The target is LYR motif-containing protein 2 from Zygoptera, the damselflies, and the sequence used may represent a single domain of it. The site considered here is largely helical, with adjoining loops, and mixes hydrophobic, polar and charged side chains.

The target sequence is: MAGKITPTLSLKQFMMRKQVLGLYRSILRTIREVPGEKNKKELKDWVRADFRSNMHVIDENAVKVLLQHGKTFQEELRRSLSMSR

The starting design, a 93-residue minibinder, is: EEEEEEEEELDEEPEDETPEERIARLERRIAKYEKKIKRTKKKIKKLEAEIAAAKSSGSSSRKIRGLRLAIAILKKFVGANSDLIALLEKKLQ

Folding the sequences together gives this model.
């Protein structure tokens, strides 16, 4: 993380940001399951670019949107991976 | 991983920002998300075409499931970016 924490980032905002970072790492891990090295690379690049544009987000409502989508995404992925065995 | 080395601007409202500057800033952020959505939808269309071709050629179910997973990932990012646009548009009110 290369950003500065200023002026007063609450503990709640800091912890929510850590949750968003964890979500992006989980998504990158799941991309390993995608066939085709070209498709994997494009998805990884897309996810990294999305993370870069969102890593400075400290607005609580925006963080909640990211977390909500991330939770739904993880649940959907778990189901998809279980069904594709 | 070598991304994220750039100086990053905190997502805070500038204290001396005029109403016109605030509108321009929010509109630029909306435009960035709209561009990401457009690019992502193009990739989704390409992957949907790959699934159709894979089905026609009798490709393995593992390959088709992998393509569906890629589409699901991209659709979730479209949804998240769309909701972020909605938040920014509400701030323009």
């Amino acid at each position: 993380m290369a950003g500065k924490i200023t002026p007063t980032l609450s503990l709640k905002q800091f912890m929510m940001r850590k949750q968003v970072l964890g979500l992006y790492r989980s998504i990158l891990r799941t991309i390993r399951e995608v066939p085709g090295e070209k498709n994997k690379k494009e998805l990884k690049d897309w996810v990294r670019a999305d993370f870069r544009s969102n890593m400075h987000v400290i607005d609580e409502n925006a963080v909640k949107v990211l977390l909500q989508h991330g939770k739904t995404f993880q649940e959907e992925l778990r189901r998809s991976l279980s069904m594709s065995r | 991983e070598e991304e994220e080395e750039e100086e990053e601007e905190l997502d805070e409202e500038p204290e001396d920002e005029t109403p016109e500057e605030r509108i321009a800033r929010l509109e630029r952020r909306i435009a960035k998300y709209e561009k990401k959505i457009k690019r992502t939808k193009k990739k989704i269309k390409k992957l949907e075409a790959e699934i159709a071709a894979a089905k026609s050629s009798g490709s393995s179910s593992r390959k088709i499931r992998g393509l569906r997973l890629a589409i699901a990932i991209l659709k979730k990012f479209v949804g998240a970016n769309s909701d972020l646009i909605a938040l920014l548009e509400k701030k323009l009110q």

All structures and binding effects that follow are evaluated by computation, and none is measured. Each step applies swaps to the running best and is compared with it.

In the first step, adding Glu8Ile and Lys63Tyr to the binder should make binding little different. Position 8 lies in the binder's N-terminal loop and position 63 in its second helix. The model cannot place the binder reliably before or after the swaps, so there are no contacts to interpret, and the starting design remains the running best.

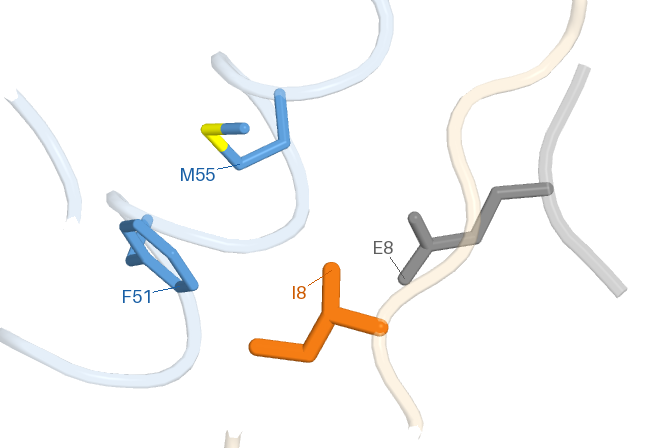
Glu8Ile near target Phe51 and Met55, with the old binder laid onto the new pose, the old side chain gray, the new one orange and target residues blue. The close-ups each come from a single predicted structure, whose polar contacts are dashed; the text follows the consensus of the predictions, so the two can differ.

For Arg65Leu with Ile73Phe, the predicted call is much better. A well-defined pose now appears, with both residues presented by the second helix. Leu65 rests against target Pro35 and Ser84, while the binder's Phe73 settles among target Leu43, Trp46, Val47 and Phe73. An aromatic ring plausibly anchors the helix in this hydrophobic cluster, and leucine offers a nonpolar partner to the proline, although their contributions cannot be separated. Both swaps are carried forward.

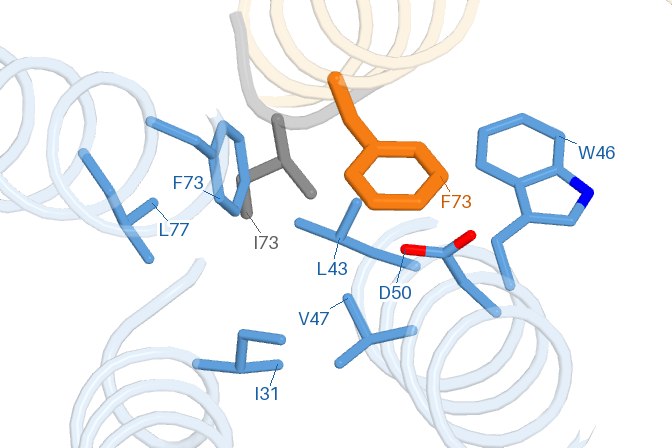
Ile73Phe with target Leu43, Trp46, Val47 and Phe73.

Modeling suggests that, upon Lys63Tyr and Ala72Leu, the binder gains a great deal of affinity. Tyr63 only grazes target Asn39, as the lysine did. Ala72 hardly reached target Phe73 and Glu76, whereas Leu72 packs against both. The contacts therefore point to the leucine, which probably extends the buried surface beside the aromatic anchor, but they do not exclude a role for the tyrosine. Both join the running best.

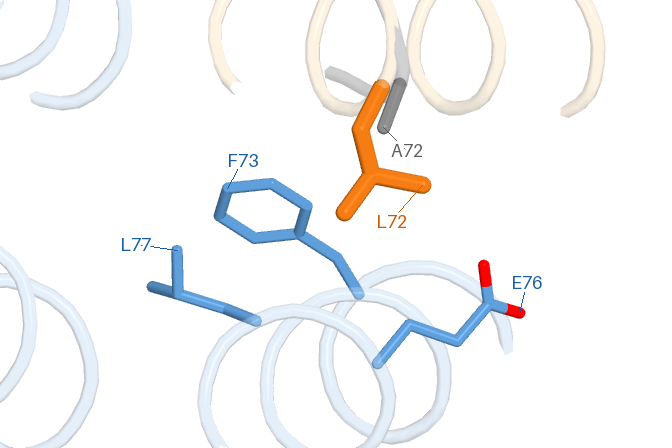
Ala72Leu with target Phe73, Glu76 and Leu77.

Should the binder carry Glu12Asp and Phe73Leu, its affinity is expected to fall sharply. Leu73 keeps contact with target Leu43, Val47 and Phe73 but gives up Trp46 and Asp50, suggesting that leucine cannot span the space the ring fills. In the binder's loop, Asp12 is as marginal as the glutamate was, yet neighboring Leu10 and Asp11 lose contacts with target Ile58 and His56, respectively. Either change could contribute, and neither is kept.

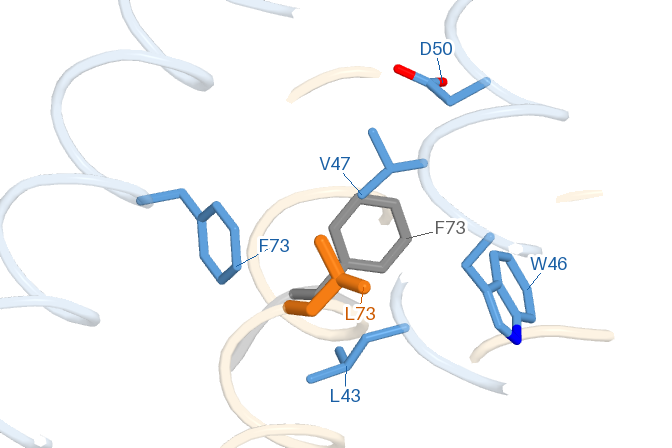
Phe73Leu with target Leu43, Trp46, Val47, Asp50 and Phe73.

Adding Leu65Gln and Gly79Val, both in the second helix, should make binding much weaker. Gln65 trades packing on target Pro35 for a hydrogen bond to the backbone of target Ser80. Val79 presses on target His69, which the glycine scarcely touched, and the binder's Ala70 loses target Trp46. An exposed hydrogen bond may be poor compensation for nonpolar contact, or the branched valine may displace the helix. The running best stands.

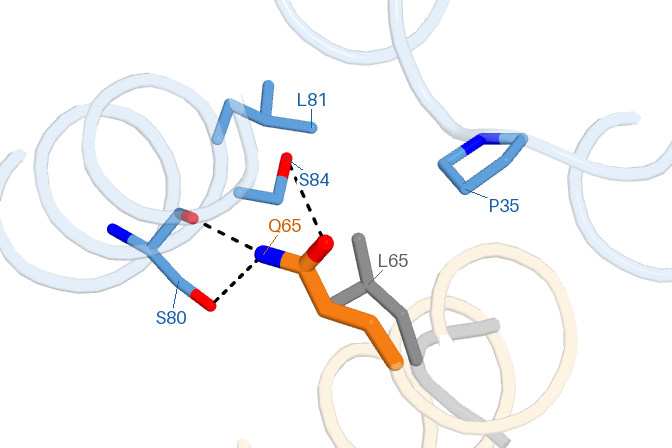
Leu65Gln with target Pro35, Ser80, Leu81 and Ser84.

For Gly66Ser with Lys76Ser, the computed call is better. Gly66 only brushed target Pro35 and Asn39, but Ser66 packs against Asn39 and hydrogen-bonds to it. Lys76 lay along target Thr72 and Phe73 and formed a salt bridge with Glu76; the serine replacing it bonds instead to the backbone of target His69. Short hydroxyl side chains appear to suit these closely approaching helices, and the pair more than offsets the lost salt bridge. Both are carried forward.

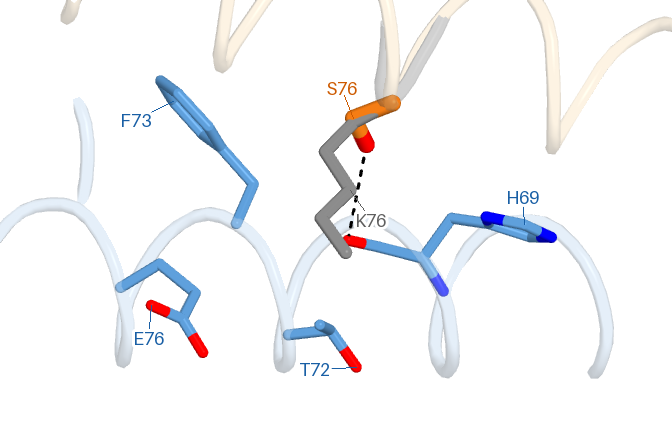
Lys76Ser with target His69, Thr72, Phe73 and Glu76.

Upon Arg62Ile and Leu87Met, the modeled binder loses much of its affinity. These swaps lie toward opposite ends of the second helix and preserve their partners, target Pro35 for position 62 and target Asn61 and Ala62 for position 87. Elsewhere, the binder's Leu69 loses target Leu81 and its Lys91 loses a salt bridge with target Asp59, while its Lys43 gains Trp46. A shift of the helix is possible, but the local contacts do not explain the decline. The swaps are discarded.

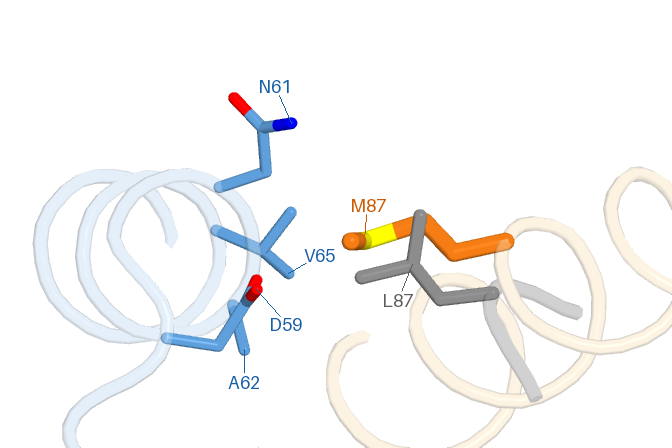
Leu87Met with target Asp59, Asn61, Ala62 and Val65.

Should the binder carry Glu8Ile and Lys43Arg, its predicted affinity will hold roughly steady. Ile8 packs against target His56, where Glu8 made a hydrogen bond through its backbone. Arg43, in the first helix, lies more fully against target Trp46 than the lysine did. These peripheral contacts seem to bring no net benefit, and the running best is unchanged.

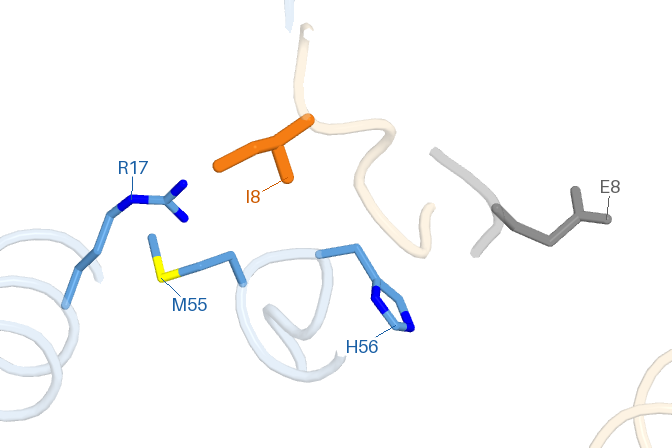
Glu8Ile near target Arg17, Met55 and His56, with the old binder laid onto the new pose.

Adding Asp11Ser and Ala80Phe should make binding far weaker. In the running best, the loop residue Asp11 forms a backbone-to-backbone hydrogen bond with target His56, and Ala80, in the second helix, sits against target His69. The variant has no reliable pose. A phenyl ring may be too large for the space alanine occupies, though the loop swap could also matter. Neither is retained.

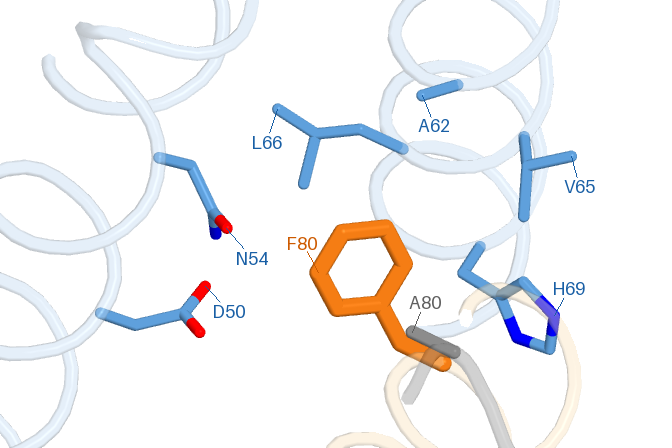
Ala80Phe with target Asp50, Asn54, Val65, Leu66 and His69.

For Leu69Ser with Ala70Ile, the predicted call is essentially no difference. Ser69 keeps target Val34 but relinquishes Leu77 and Leu81, while Ile70 moves from the alanine's contact with target Trp46 to Asn39, Glu42 and Leu43. In the loop, the binder's Asp11 exchanges target His56 for Ile58. Packing gained at one helical position may balance packing lost at the next, and the running best stays.

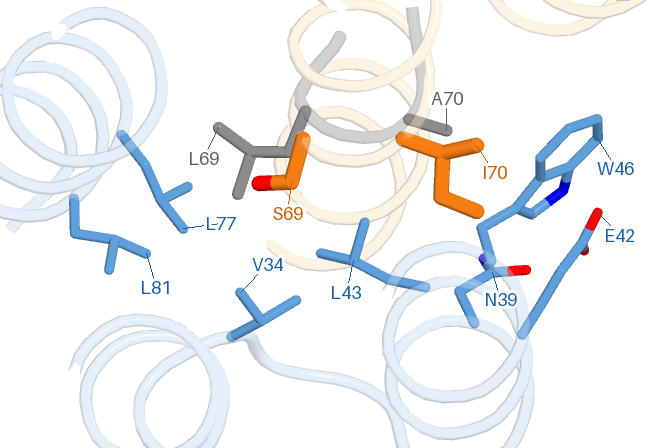
Leu69Ser and Ala70Ile with target Val34, Asn39, Glu42, Leu43, Trp46, Leu77 and Leu81.

Modeling indicates that the binder loses affinity upon Asp11Glu and Leu47Ile. Glu11 lies against target Val57 and no longer makes the backbone bond to His56. Position 47, in the first helix, only skims target Trp46 with either side chain. The longer acid may seat the loop less well, though an effect of isoleucine within the binder is also possible. The pair is set aside.

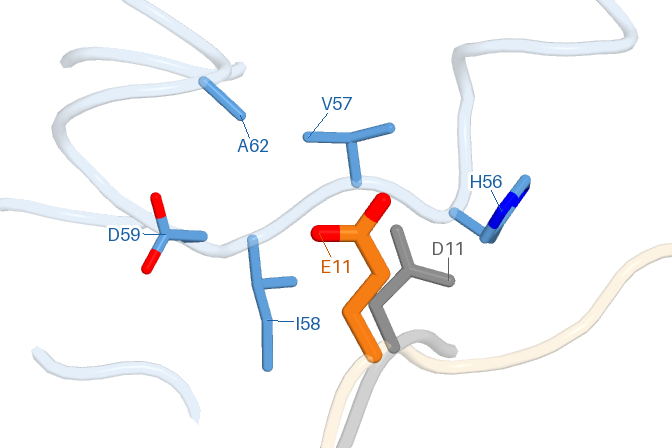
Asp11Glu with target His56, Val57, Ile58 and Asp59.

Should the binder carry Ala80His and Leu84Tyr, its modeled affinity will fall steeply. His80 adds a hydrogen bond to target Asp50 and packs on Leu66 as well as His69. A turn further along, Tyr84 keeps target Ala62 but loses Val65, and the binder's Ser76 no longer bonds to the target backbone. The larger residues may hold the helices apart despite making new contacts. Neither swap is kept.

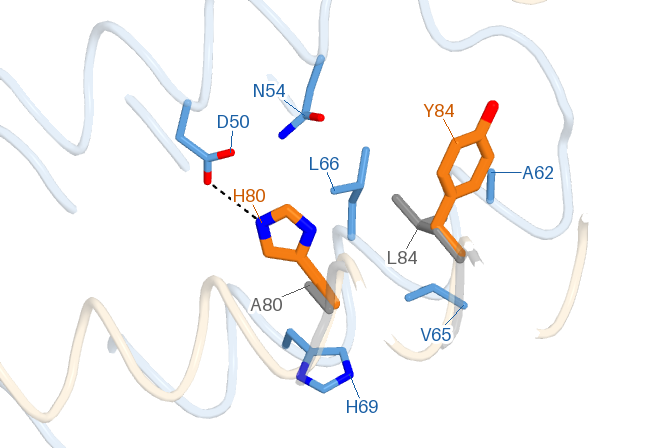
Ala80His and Leu84Tyr with target Asp50, Ala62, Val65, Leu66 and His69.

Adding Ala70Ser and Phe73Ile should weaken binding greatly. Ser70 has no stable partner where alanine met target Trp46, and Ile73 retains target Leu43, Trp46 and Phe73 but misses Val47 and Asp50. The binder's Ser66 also loses its bond to target Asn39, and its Leu69 loses Leu77. Leucine and isoleucine at position 73 have now each accompanied a large decline, which supports a preference for the ring. The running best is retained.

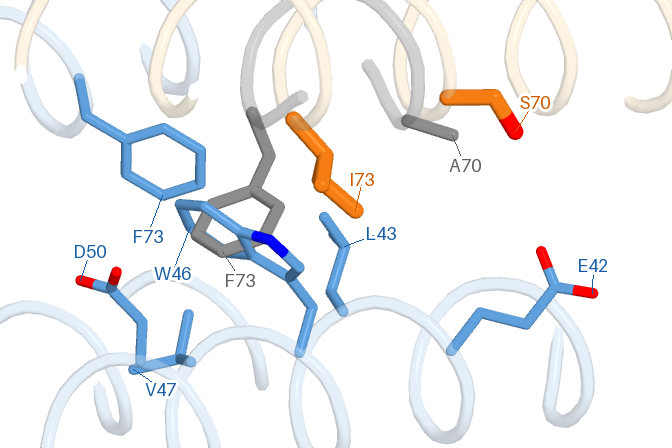
Phe73Ile and Ala70Ser with target Leu43, Trp46, Val47, Asp50 and Phe73.

For Glu9Phe with Ala80Val, the computed call is much worse. Phe9 reaches target Val57 and Ala62, whereas the glutamate only grazed His56. Val80 still contacts target His69, but the backbone bonds made to the target by the binder's Ser76 and Asp11 both disappear. Even valine may crowd position 80, although the ring in the loop could share responsibility. Both are dropped.

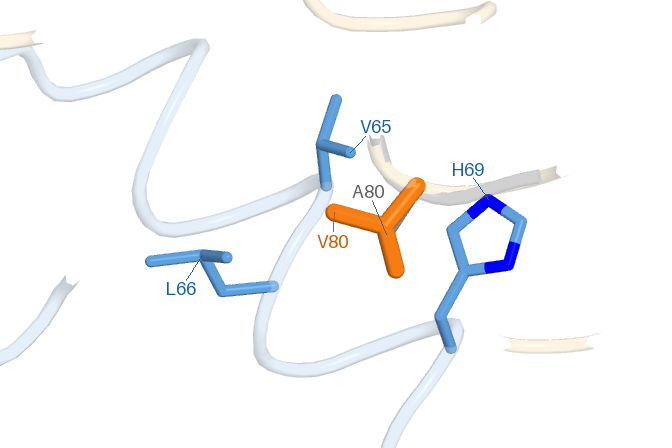
Ala80Val with target Val65, Leu66 and His69.

Upon Glu9Met and Ala80Tyr, the binder is predicted to lose considerable affinity. Met9 finds no lasting contact. Tyr80 hydrogen-bonds to target Asn54 and packs against it, Val65, Leu66 and His69, yet the binder's Phe73 loses target Asp50, and its Leu10 and Asp11 lose their contacts with His56. Richer contact at position 80 again seems to come at the expense of the wider fit, and the variant is not adopted.

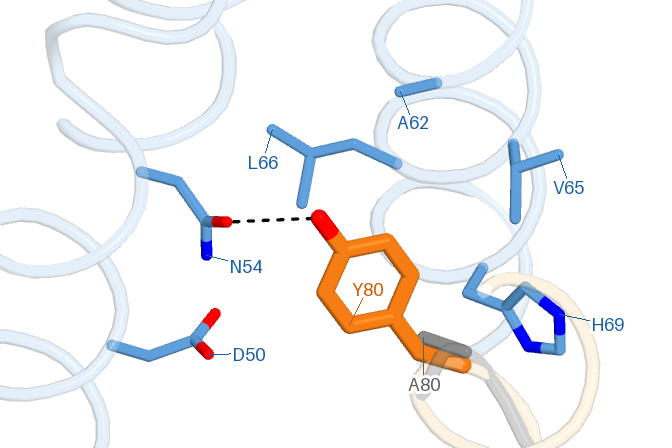
Ala80Tyr with target Asp50, Asn54, Val65, Leu66 and His69.

Should the binder carry Phe77Tyr and Ala80Asn, its affinity is expected to fall. Tyr77 keeps the ring's contact with target Asp50, and Asn80 stays against target His69. The binder's Gly79 gains a backbone bond to His69, but its Leu10 and Asp11 again release target His56. The decline is milder than with the other replacements of Ala80 and is still consistent with limited room there, though the added hydroxyl may contribute. The running best stands.

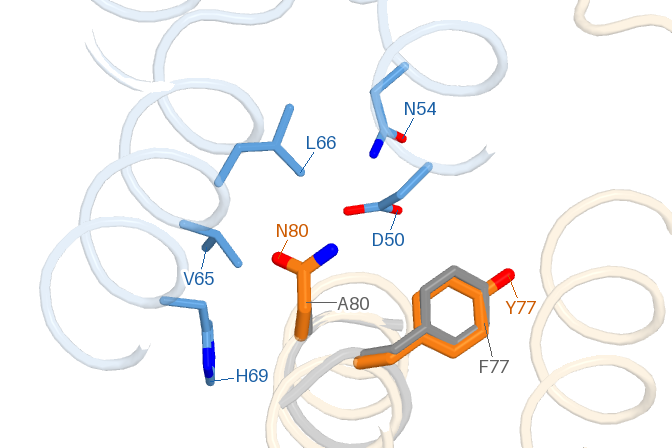
Ala80Asn and Phe77Tyr with target Asp50, Asn54, Leu66 and His69.

Adding Glu7Arg and Asp11Glu to the loop should make binding weaker. Arg7 packs on target His56, where the glutamate had no steady partner, but Glu11 loses the backbone bond and only brushes target His56 and Ile58. Glutamate at position 11 has now accompanied a decline with two different partner swaps, suggesting that aspartate suits the loop better. Neither change is carried forward.

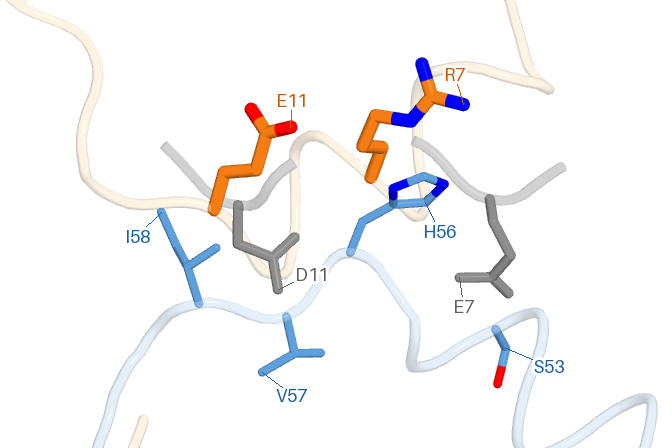
Asp11Glu and Glu7Arg with target Ser53, His56, Val57 and Ile58.

For Glu8Ile with Leu10Pro, the predicted call is about the same. Neither new residue holds a steady contact, so the loop gives up the backbone bond from Glu8 to target His56 and the packing of Leu10 on target Thr6 and His56. The backbone bond from the binder's Asp11 goes too. These contacts appear dispensable, so loss of that bond alone is unlikely to explain the results with Asp11Glu. The running best remains.

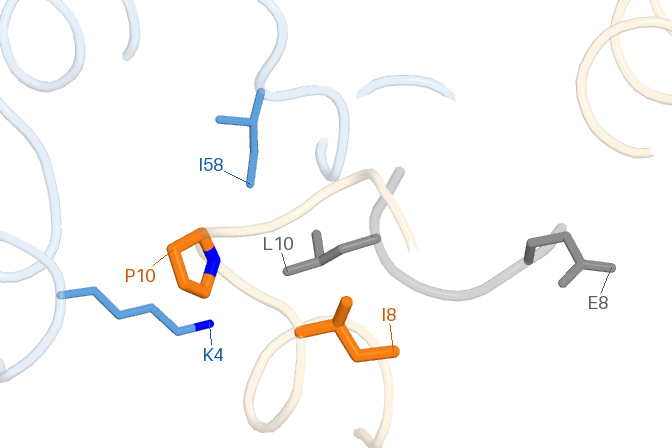
Leu10Pro and Glu8Ile near target Lys4 and Ile58, with the old binder laid onto the new pose.

Modeling suggests that, upon Leu10Ser and Leu84Phe, the binder retains its affinity. Ser10 abandons target Thr6 and His56, and the binder's Asp11 again loses its backbone bond. Phe84 keeps the leucine's contacts with target Ala62 and Val65 and adds Leu66. Position 84 thus seems able to accommodate a ring, but the pair offers no net gain and is not kept.

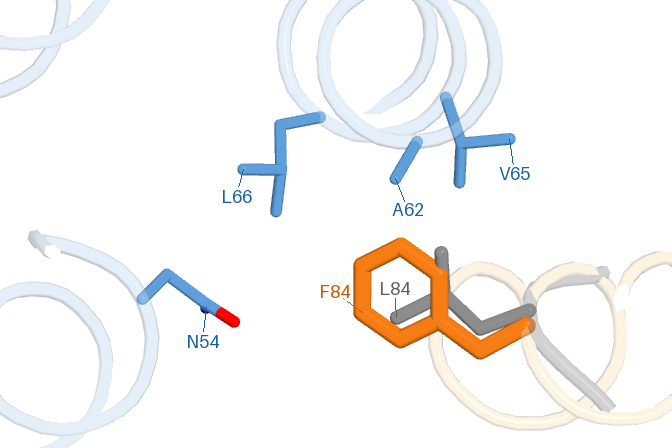
Leu84Phe with target Asn54, Ala62, Val65 and Leu66.

The best design overall is the one reached in the sixth step, which carries Lys63Tyr, Arg65Leu, Gly66Ser, Ala72Leu, Ile73Phe and Lys76Ser. It has a confidently modeled interface and is predicted to bind far better than the starting design.

Its sequence is: EEEEEEEEELDEEPEDETPEERIARLERRIAKYEKKIKRTKKKIKKLEAEIAAAKSSGSSSRYILSLRLAILFLKSFVGANSDLIALLEKKLQ

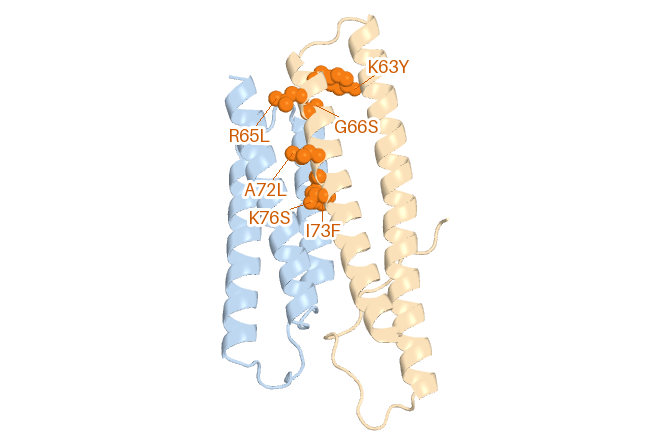
The final complex, with the target pale blue, the binder pale orange and the side chains that differ from the start shown as orange spheres.

Taken together, the predictions favor a binder that lays one long helix closely along the target, with the caveat that every swap was evaluated in a pair. At its center they favor phenylalanine at binder position 73, facing target Leu43, Trp46, Val47 and Phe73, supported by leucines at 72, against target Phe73 and Glu76, and at 65, against target Pro35. Serines at binder positions 66 and 76 supply short hydrogen bonds to target Asn39 and the His69 backbone. Further along, the favored design keeps alanine at 80 against target His69, hydrophobic residues at 84 and 87 near target Ala62, and Lys91 paired with target Asp59.

The binder's loop appears tolerant at positions 8 and 10, although aspartate is favored at 11. The changes to avoid, on these predictions, are an aliphatic replacement for the ring at 73, anything larger than alanine at 80, and the pairings Leu65Gln with Gly79Val and Arg62Ile with Leu87Met. New contacts appear to help only when they leave the rest of the helix well seated.